# Mutating a helical minibinder against Paenibacillus thioredoxin

This site on Paenibacillus thioredoxin posed a problem of mixed chemistry: exposed hydrophobic side chains lay beside charged residues and backbone polar groups. A binder had to cover the nonpolar surface while compensating any polar group it deprived of water.

Target sequence: MTLKEWSEQDLLAWTPATTEAVEPEFPENAAEGHLAHSEPRYIFFYTPLCGTCKVGERMLEVVQALNPRTAMGRCNINFSPLLARNWQIESVPCLVRWQQGAMDKKYRFDDVQELHRWMNVTTNG

Starting binder, 80 residues: NNFSDETILELIAALYKEEDEKEVYRQLAKFSEEEKDRFARAYSLLQKEADKALEEGNEEAYEAFFSEEVLERVLRKLRQ

Structure prediction before any mutation:
Amino acid sequence: MTLKEWSEQDLLAWTPATTEAVEPEFPENAAEGHLAHSEPRYIFFYTPLCGTCKVGERMLEVVQALNPRTAMGRCNINFSPLLARNWQIESVPCLVRWQQGAMDKKYRFDDVQELHRWMNVTTNG
Amino acid sequence: NNFSDETILELIAALYKEEDEKEVYRQLAKFSEEEKDRFARAYSLLQKEADKALEEGNEEAYEAFFSEEVLERVLRKLRQ
């Protein structure tokens, strides 16, 4: 399962500085059924010539297979200068977790178990 | 237990080979949270075995990666 490609424009619409632009404009090919806006969204920043990005993306595909409803996509940083600056993306690969205005970034992609645990956090209960 | 460790390893092999991915996804959707954690751990253990083989510069390491010896090692580690 290949990660969905998300543009800078898509992401700017879904992660506004204010709550007003939180209209449910999920990607048109998001999973059926509506994800609650409290659920995290994951954005994998990459570039096409990045070998470590390909390795990281494969691990994320496995994690998505375990959790197919997870809102996750990839974004080519070369076409995303506003996000690179505003989100302070220092290098690729980078996985961003955006949830209710909070942002966490992960640059290390060591193994699937660690990624699964980081992404599938159940401690919000 | 609906999903044995052996079944987990078979599903991982299918994902690695990019075979029957639709069926694999259908089975994974049935996993409990504990089964998902176990799958992820099993995947990581196999990745470590594959990494060792790749350090030897052997693209055929995939076959060694799924050898009976490797699978038995991973099964033992899963059961610790």

All structures and binding outcomes here were computed with a model, not measured.

Initially, binder helix 2 lay against target M1, A65 and L66, while helix 3 ran from target L66 to the D111–H116 stretch. Each design was made from, and compared with, the best one so far, called the template.

## E21->M/K36->V/F39->Y

Predicted affinity decreased sharply with E21->M/K36->V/F39->Y. Binder E21, in helix 2, had formed a salt bridge with target R58 and a hydrogen bond to the M1 backbone. In helix 3, K36 had hydrogen-bonded to target N67 and the L66 backbone, and F39 had rested against L66. The mutant could not be placed reliably, and no single mutation could be blamed.

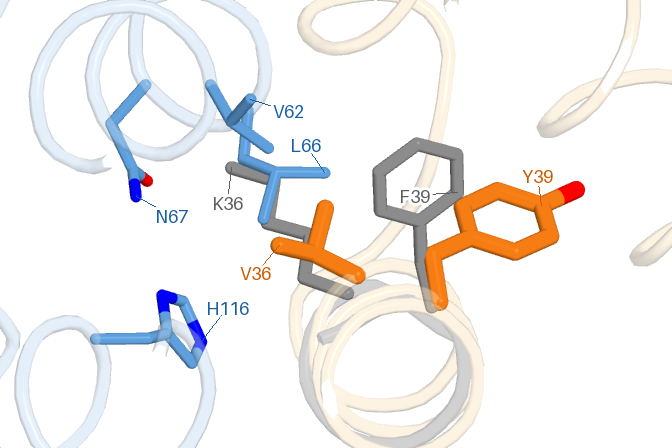
K36->V/F39->Y laid onto the template's pose near target V62, L66, N67 and H116, with old side chains gray, new ones orange and target residues blue. Here and below, any dashes link polar atoms that lie close in one sampled model; some don't hold up in repeat predictions, and the text doesn't count them.

## Y25->I

Y25->I, in helix 2, improved predicted binding and became the template. Tyrosine had touched target M1 and A65, whereas isoleucine touched only M1. Binder D37 traded its hydrogen bond to target H116 for one to Q113 and a salt bridge with R117, while binder L15 and Q47 lost hydrogen bonds. The smaller side chain may have let the helices settle differently.

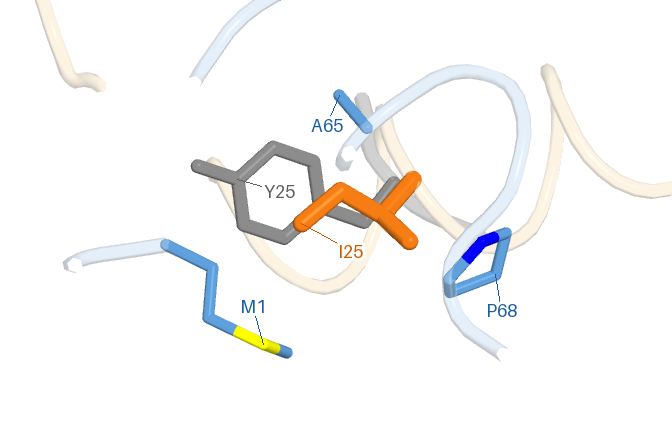
Y25->I beside target M1, A65 and P68.

## S44->K

The S44->K design ranked far lower. This helix 3 serine had hydrogen-bonded to target D111 and the backbone of V112 and Q113. Lysine lay against D111 and hydrogen-bonded to Q113, but the backbone bonds disappeared, as did binder D37's bond to Q113. Despite its complementary charge, lysine apparently could not replace a short hydrogen-bond acceptor.

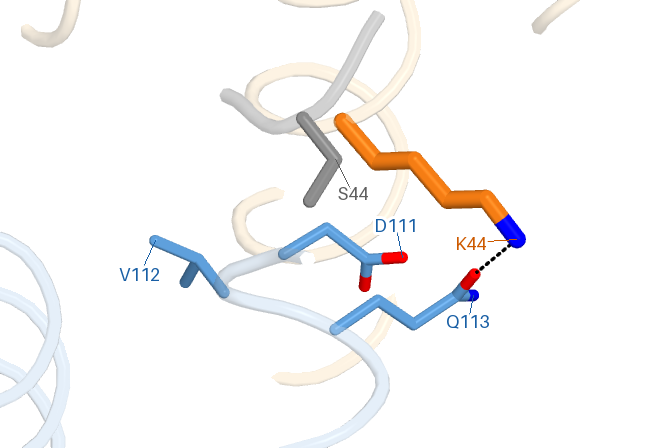
S44->K with target D111, V112 and Q113.

## K36->L

K36->L, in helix 3, had a strongly negative predicted effect. No dependable pose emerged, but leucine has no amine to donate hydrogen bonds to target N67 or the L66 backbone, a plausible cause.

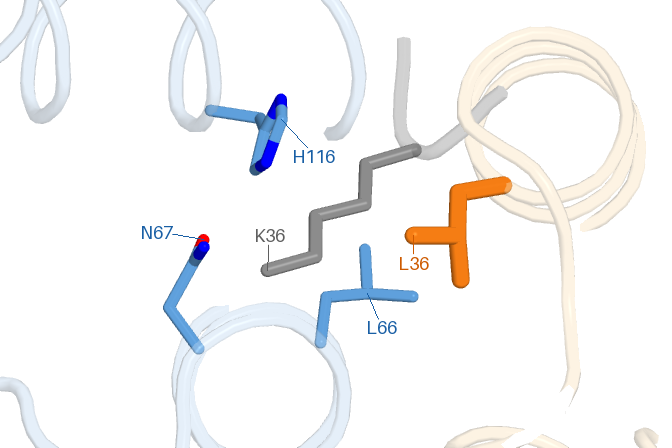
K36->L near target L66, N67 and H116.

## D37->E

Predicted binding was essentially unchanged by D37->E, so the template kept aspartate. From helix 3, glutamate preserved the bonds to target Q113 and R117, adding packing against R117 and a hydrogen bond to H116. Either length of acidic side chain seemed adequate.

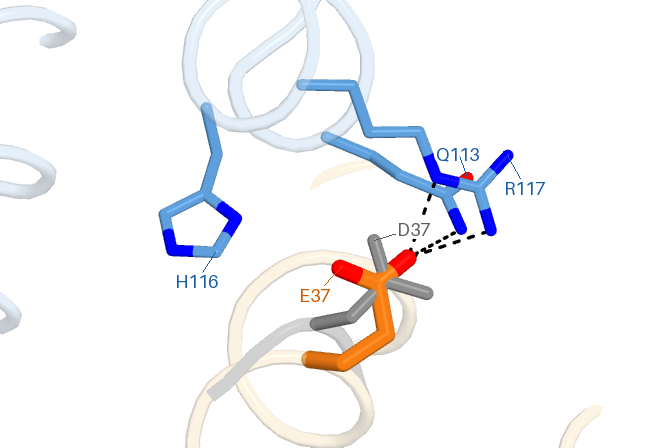
D37->E facing target Q113, H116 and R117.

## K22->E/D51->E/A64->G

K22->E/D51->E/A64->G came out ahead in the prediction and was carried forward. These positions, in helix 2, helix 3 and a loop respectively, had no persistent target contact before or after. Elsewhere, binder L15 gained a backbone hydrogen bond and E21 a salt bridge, both to target R58, while binder K36 lost its bond to target N67. The benefit was presumably indirect and could not be assigned to one mutation.

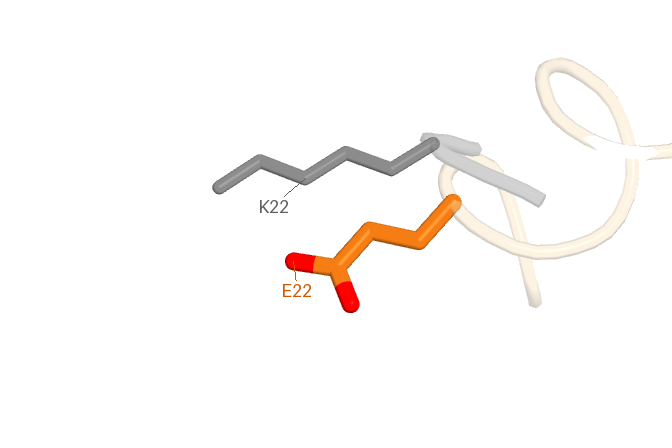
K22->E, with no target residue close enough to draw.

## V70->I

With V70->I, predicted affinity decreased. Neither residue engaged the target from helix 5, and binder K48 actually gained a salt bridge with target D111. The contacts did not explain the loss.

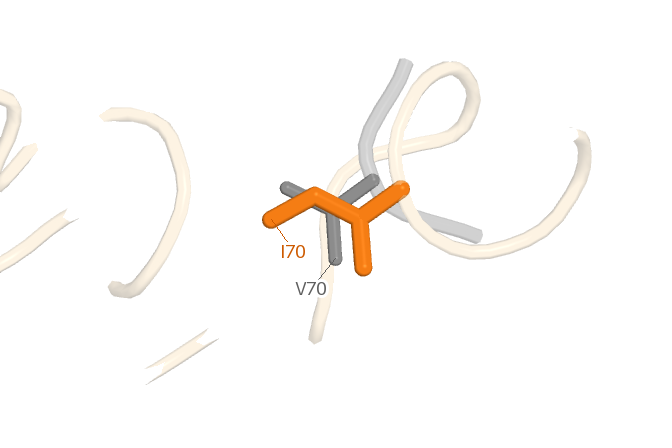
V70->I, with no target residue within drawing range.

## L15->N/A40->L/R41->E

Combining L15->N/A40->L/R41->E greatly reduced predicted binding. In helix 1, asparagine gave up leucine's contacts with target M1 and R58 and only grazed V62 and A65. In helix 3, A40 had fitted against target Q113 and H116, whereas leucine met L66, V112 and H116. Binder E41 kept little of arginine's contact with target Q113.

Despite some new contacts elsewhere, the salt bridges to target R58 and R117 vanished, along with binder S44's bond to the target V112 backbone. Extra bulk at position 40 may have shifted the helix, but that mutation was never tested alone.

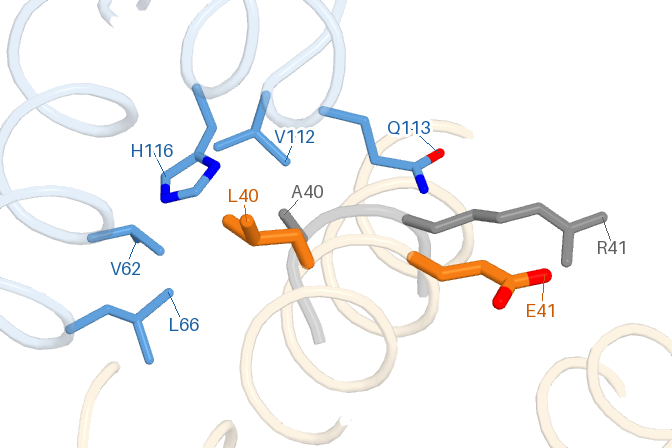
A40->L/R41->E among target V62, L66, V112, Q113 and H116.

## A61->M

A61->M fell far behind in the prediction. Neither alanine nor methionine made lasting target contact from this helix 4 position, leaving the drop unexplained.

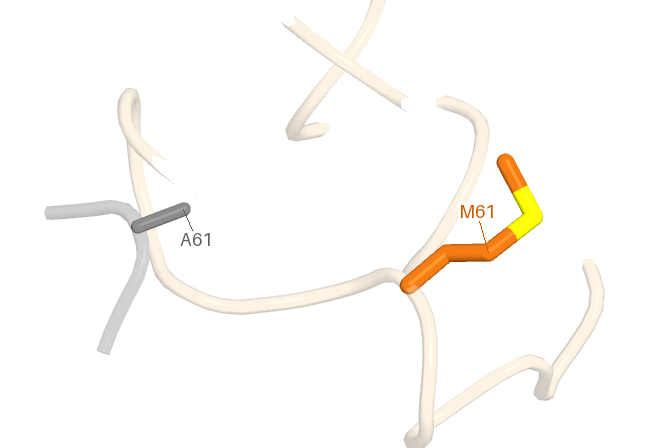
A61->M, with the old binder laid onto the new pose and no target residue near enough to draw.

## S44->D

The predicted effect of S44->D was about neutral, and serine stayed. Aspartate retained the hydrogen bonds to the target V112 and Q113 backbone but placed its negative charge beside D111. Binder E21 lost its salt bridge to target R58, and binder A40 its contact with target H116. Taken with the lysine result, this suggested that satisfying the backbone at the start of the target's helix mattered more than matching charge.

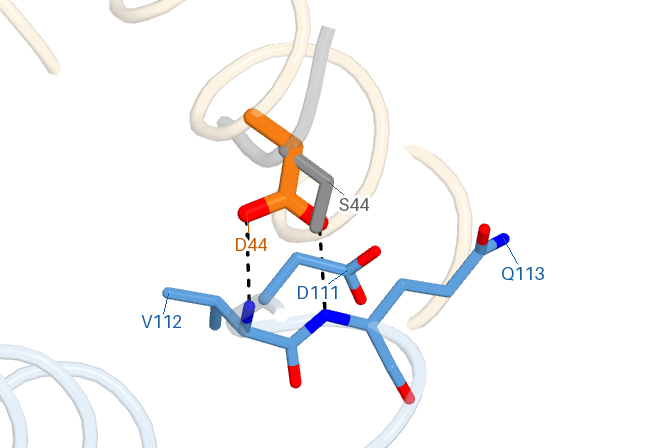
S44->D beside target D111, V112 and Q113.

## F39->L

Predicted binding was reduced by F39->L in helix 3. Leucine still touched target L66, but binder L15 lost contact with target M1. The larger aromatic ring probably filled the space better or supported the neighbouring helices.

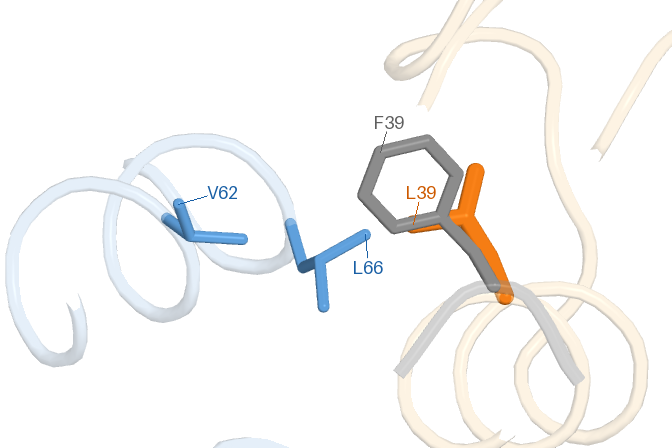
F39->L with target V62 and L66.

## L28->Y

L28->Y brought a large decrease in predicted affinity. Leucine in helix 2 had nestled against target A65 and L66, and the tyrosine design gave no trustworthy pose. A long, rigid ring may not have fitted there.

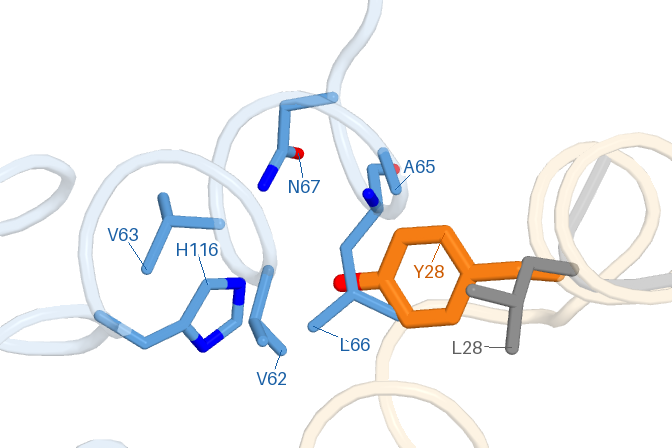
L28->Y laid onto the template's pose, near target V62, A65, L66 and N67.

## L28->W

L28->W ranked far below the template. Its placement was also uncertain. Since both aromatics fared badly opposite target A65 and L66, size or shape seemed a likelier cause than tyrosine's hydroxyl.

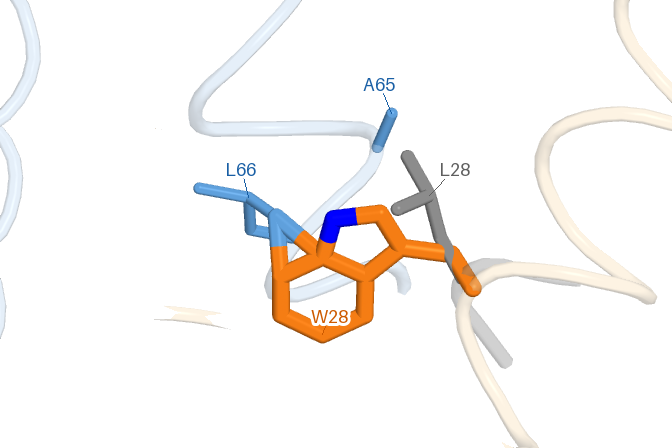
L28->W beside target A65 and L66.

## I12->A

Predicted affinity increased with I12->A, which joined the template. This helix 1 position had no stable target contact in either form, but binder L15 now reached target V62, and binder loop residue E18 leaned on target R58. Removing bulk may have let this end of the helix sit closer.

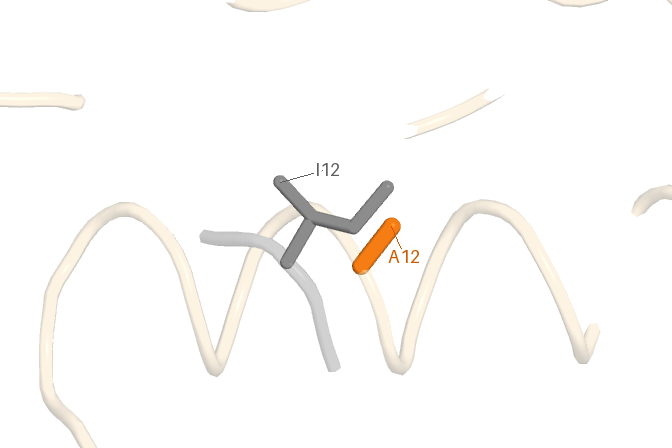
I12->A, with no target residue close enough to show.

## E21->Q/K36->Y/D37->T

For E21->Q/K36->Y/D37->T, the predicted effect was strongly negative. The mutations removed the charges paired with target R58 and R117, plus the amine bonded to the target L66 backbone. No reliable pose resulted, and the individual costs could not be separated.

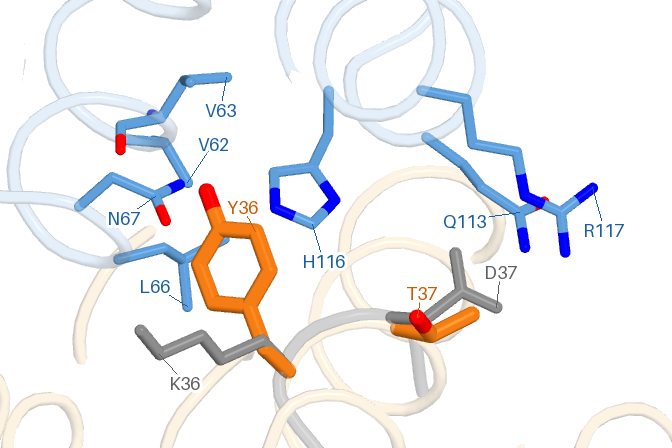
K36->Y/D37->T laid onto the template's pose, near target L66, N67, Q113, H116 and R117.

## K36->M

K36->M came out behind in the prediction. Methionine preserved lysine's packing against target L66 but lost the backbone hydrogen bond. Leucine had cost more on an earlier template, suggesting that an unbranched chain did part of lysine's job and the amine did the rest.

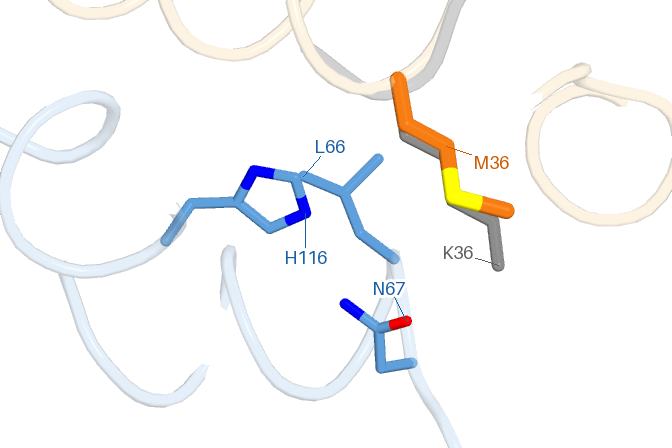
K36->M near target L66, N67 and H116.

## K48->G

K48->G left predicted binding about the same and was not kept. This helix 3 lysine had only brushed target D111, so glycine apparently gave up little by losing that contact.

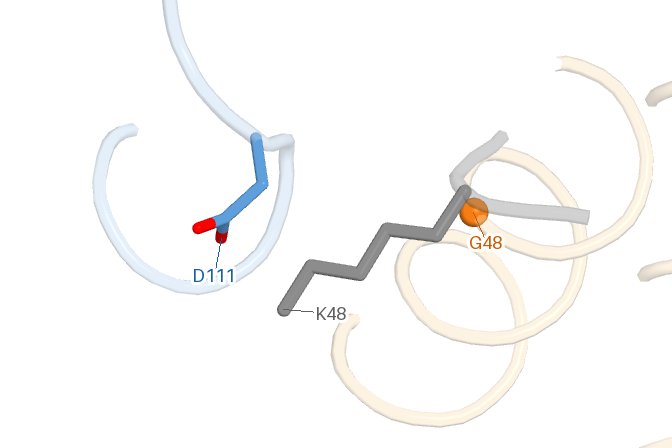
K48->G with target D111.

## The resulting design and what the target favored

The best design carried I12->A/K22->E/Y25->I/D51->E/A64->G. It ranked far higher than the start, with a confidently predicted interface.

Final sequence: NNFSDETILELAAALYKEEDEEEVIRQLAKFSEEEKDRFARAYSLLQKEAEKALEEGNEEAYEGFFSEEVLERVLRKLRQ

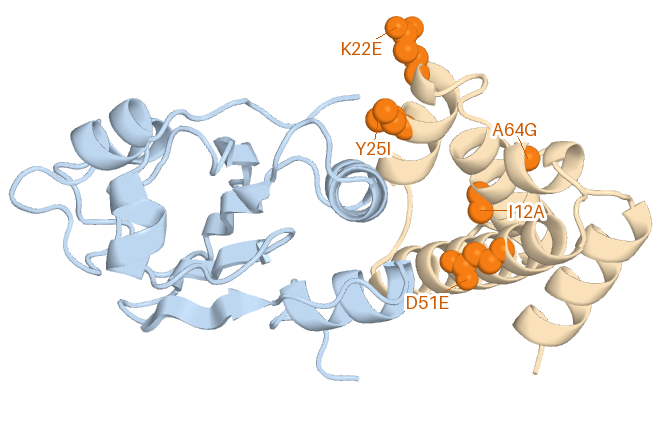
The final complex, with the target pale blue, the binder pale orange and side chains that differ from the start as orange spheres.

Among the retained mutations, only I25 touched the target, so the gains probably came from adjusting an existing interface. The predictions favored hydrophobic cover over target M1, V62, A65, L66 and V112, supplied by binder L15, I25, L28, F39, A40 and Y43. Isoleucine was preferred to tyrosine at 25, leucine to large aromatics at 28, and phenylalanine to leucine at 39.

Around that patch, they favored side chains that hydrogen-bond to the target backbone: lysine at binder position 36 and a short acceptor, serine or aspartate, at 44. Acidic residues at binder positions 21 and 37 met target R58 and R117, although neither charge was removed in isolation. The predictions argued against aromatic bulk at 28, nonpolar replacements at 36 and lysine at 44, and against assuming that larger side chains away from the interface, as at 61 and 70, come without cost.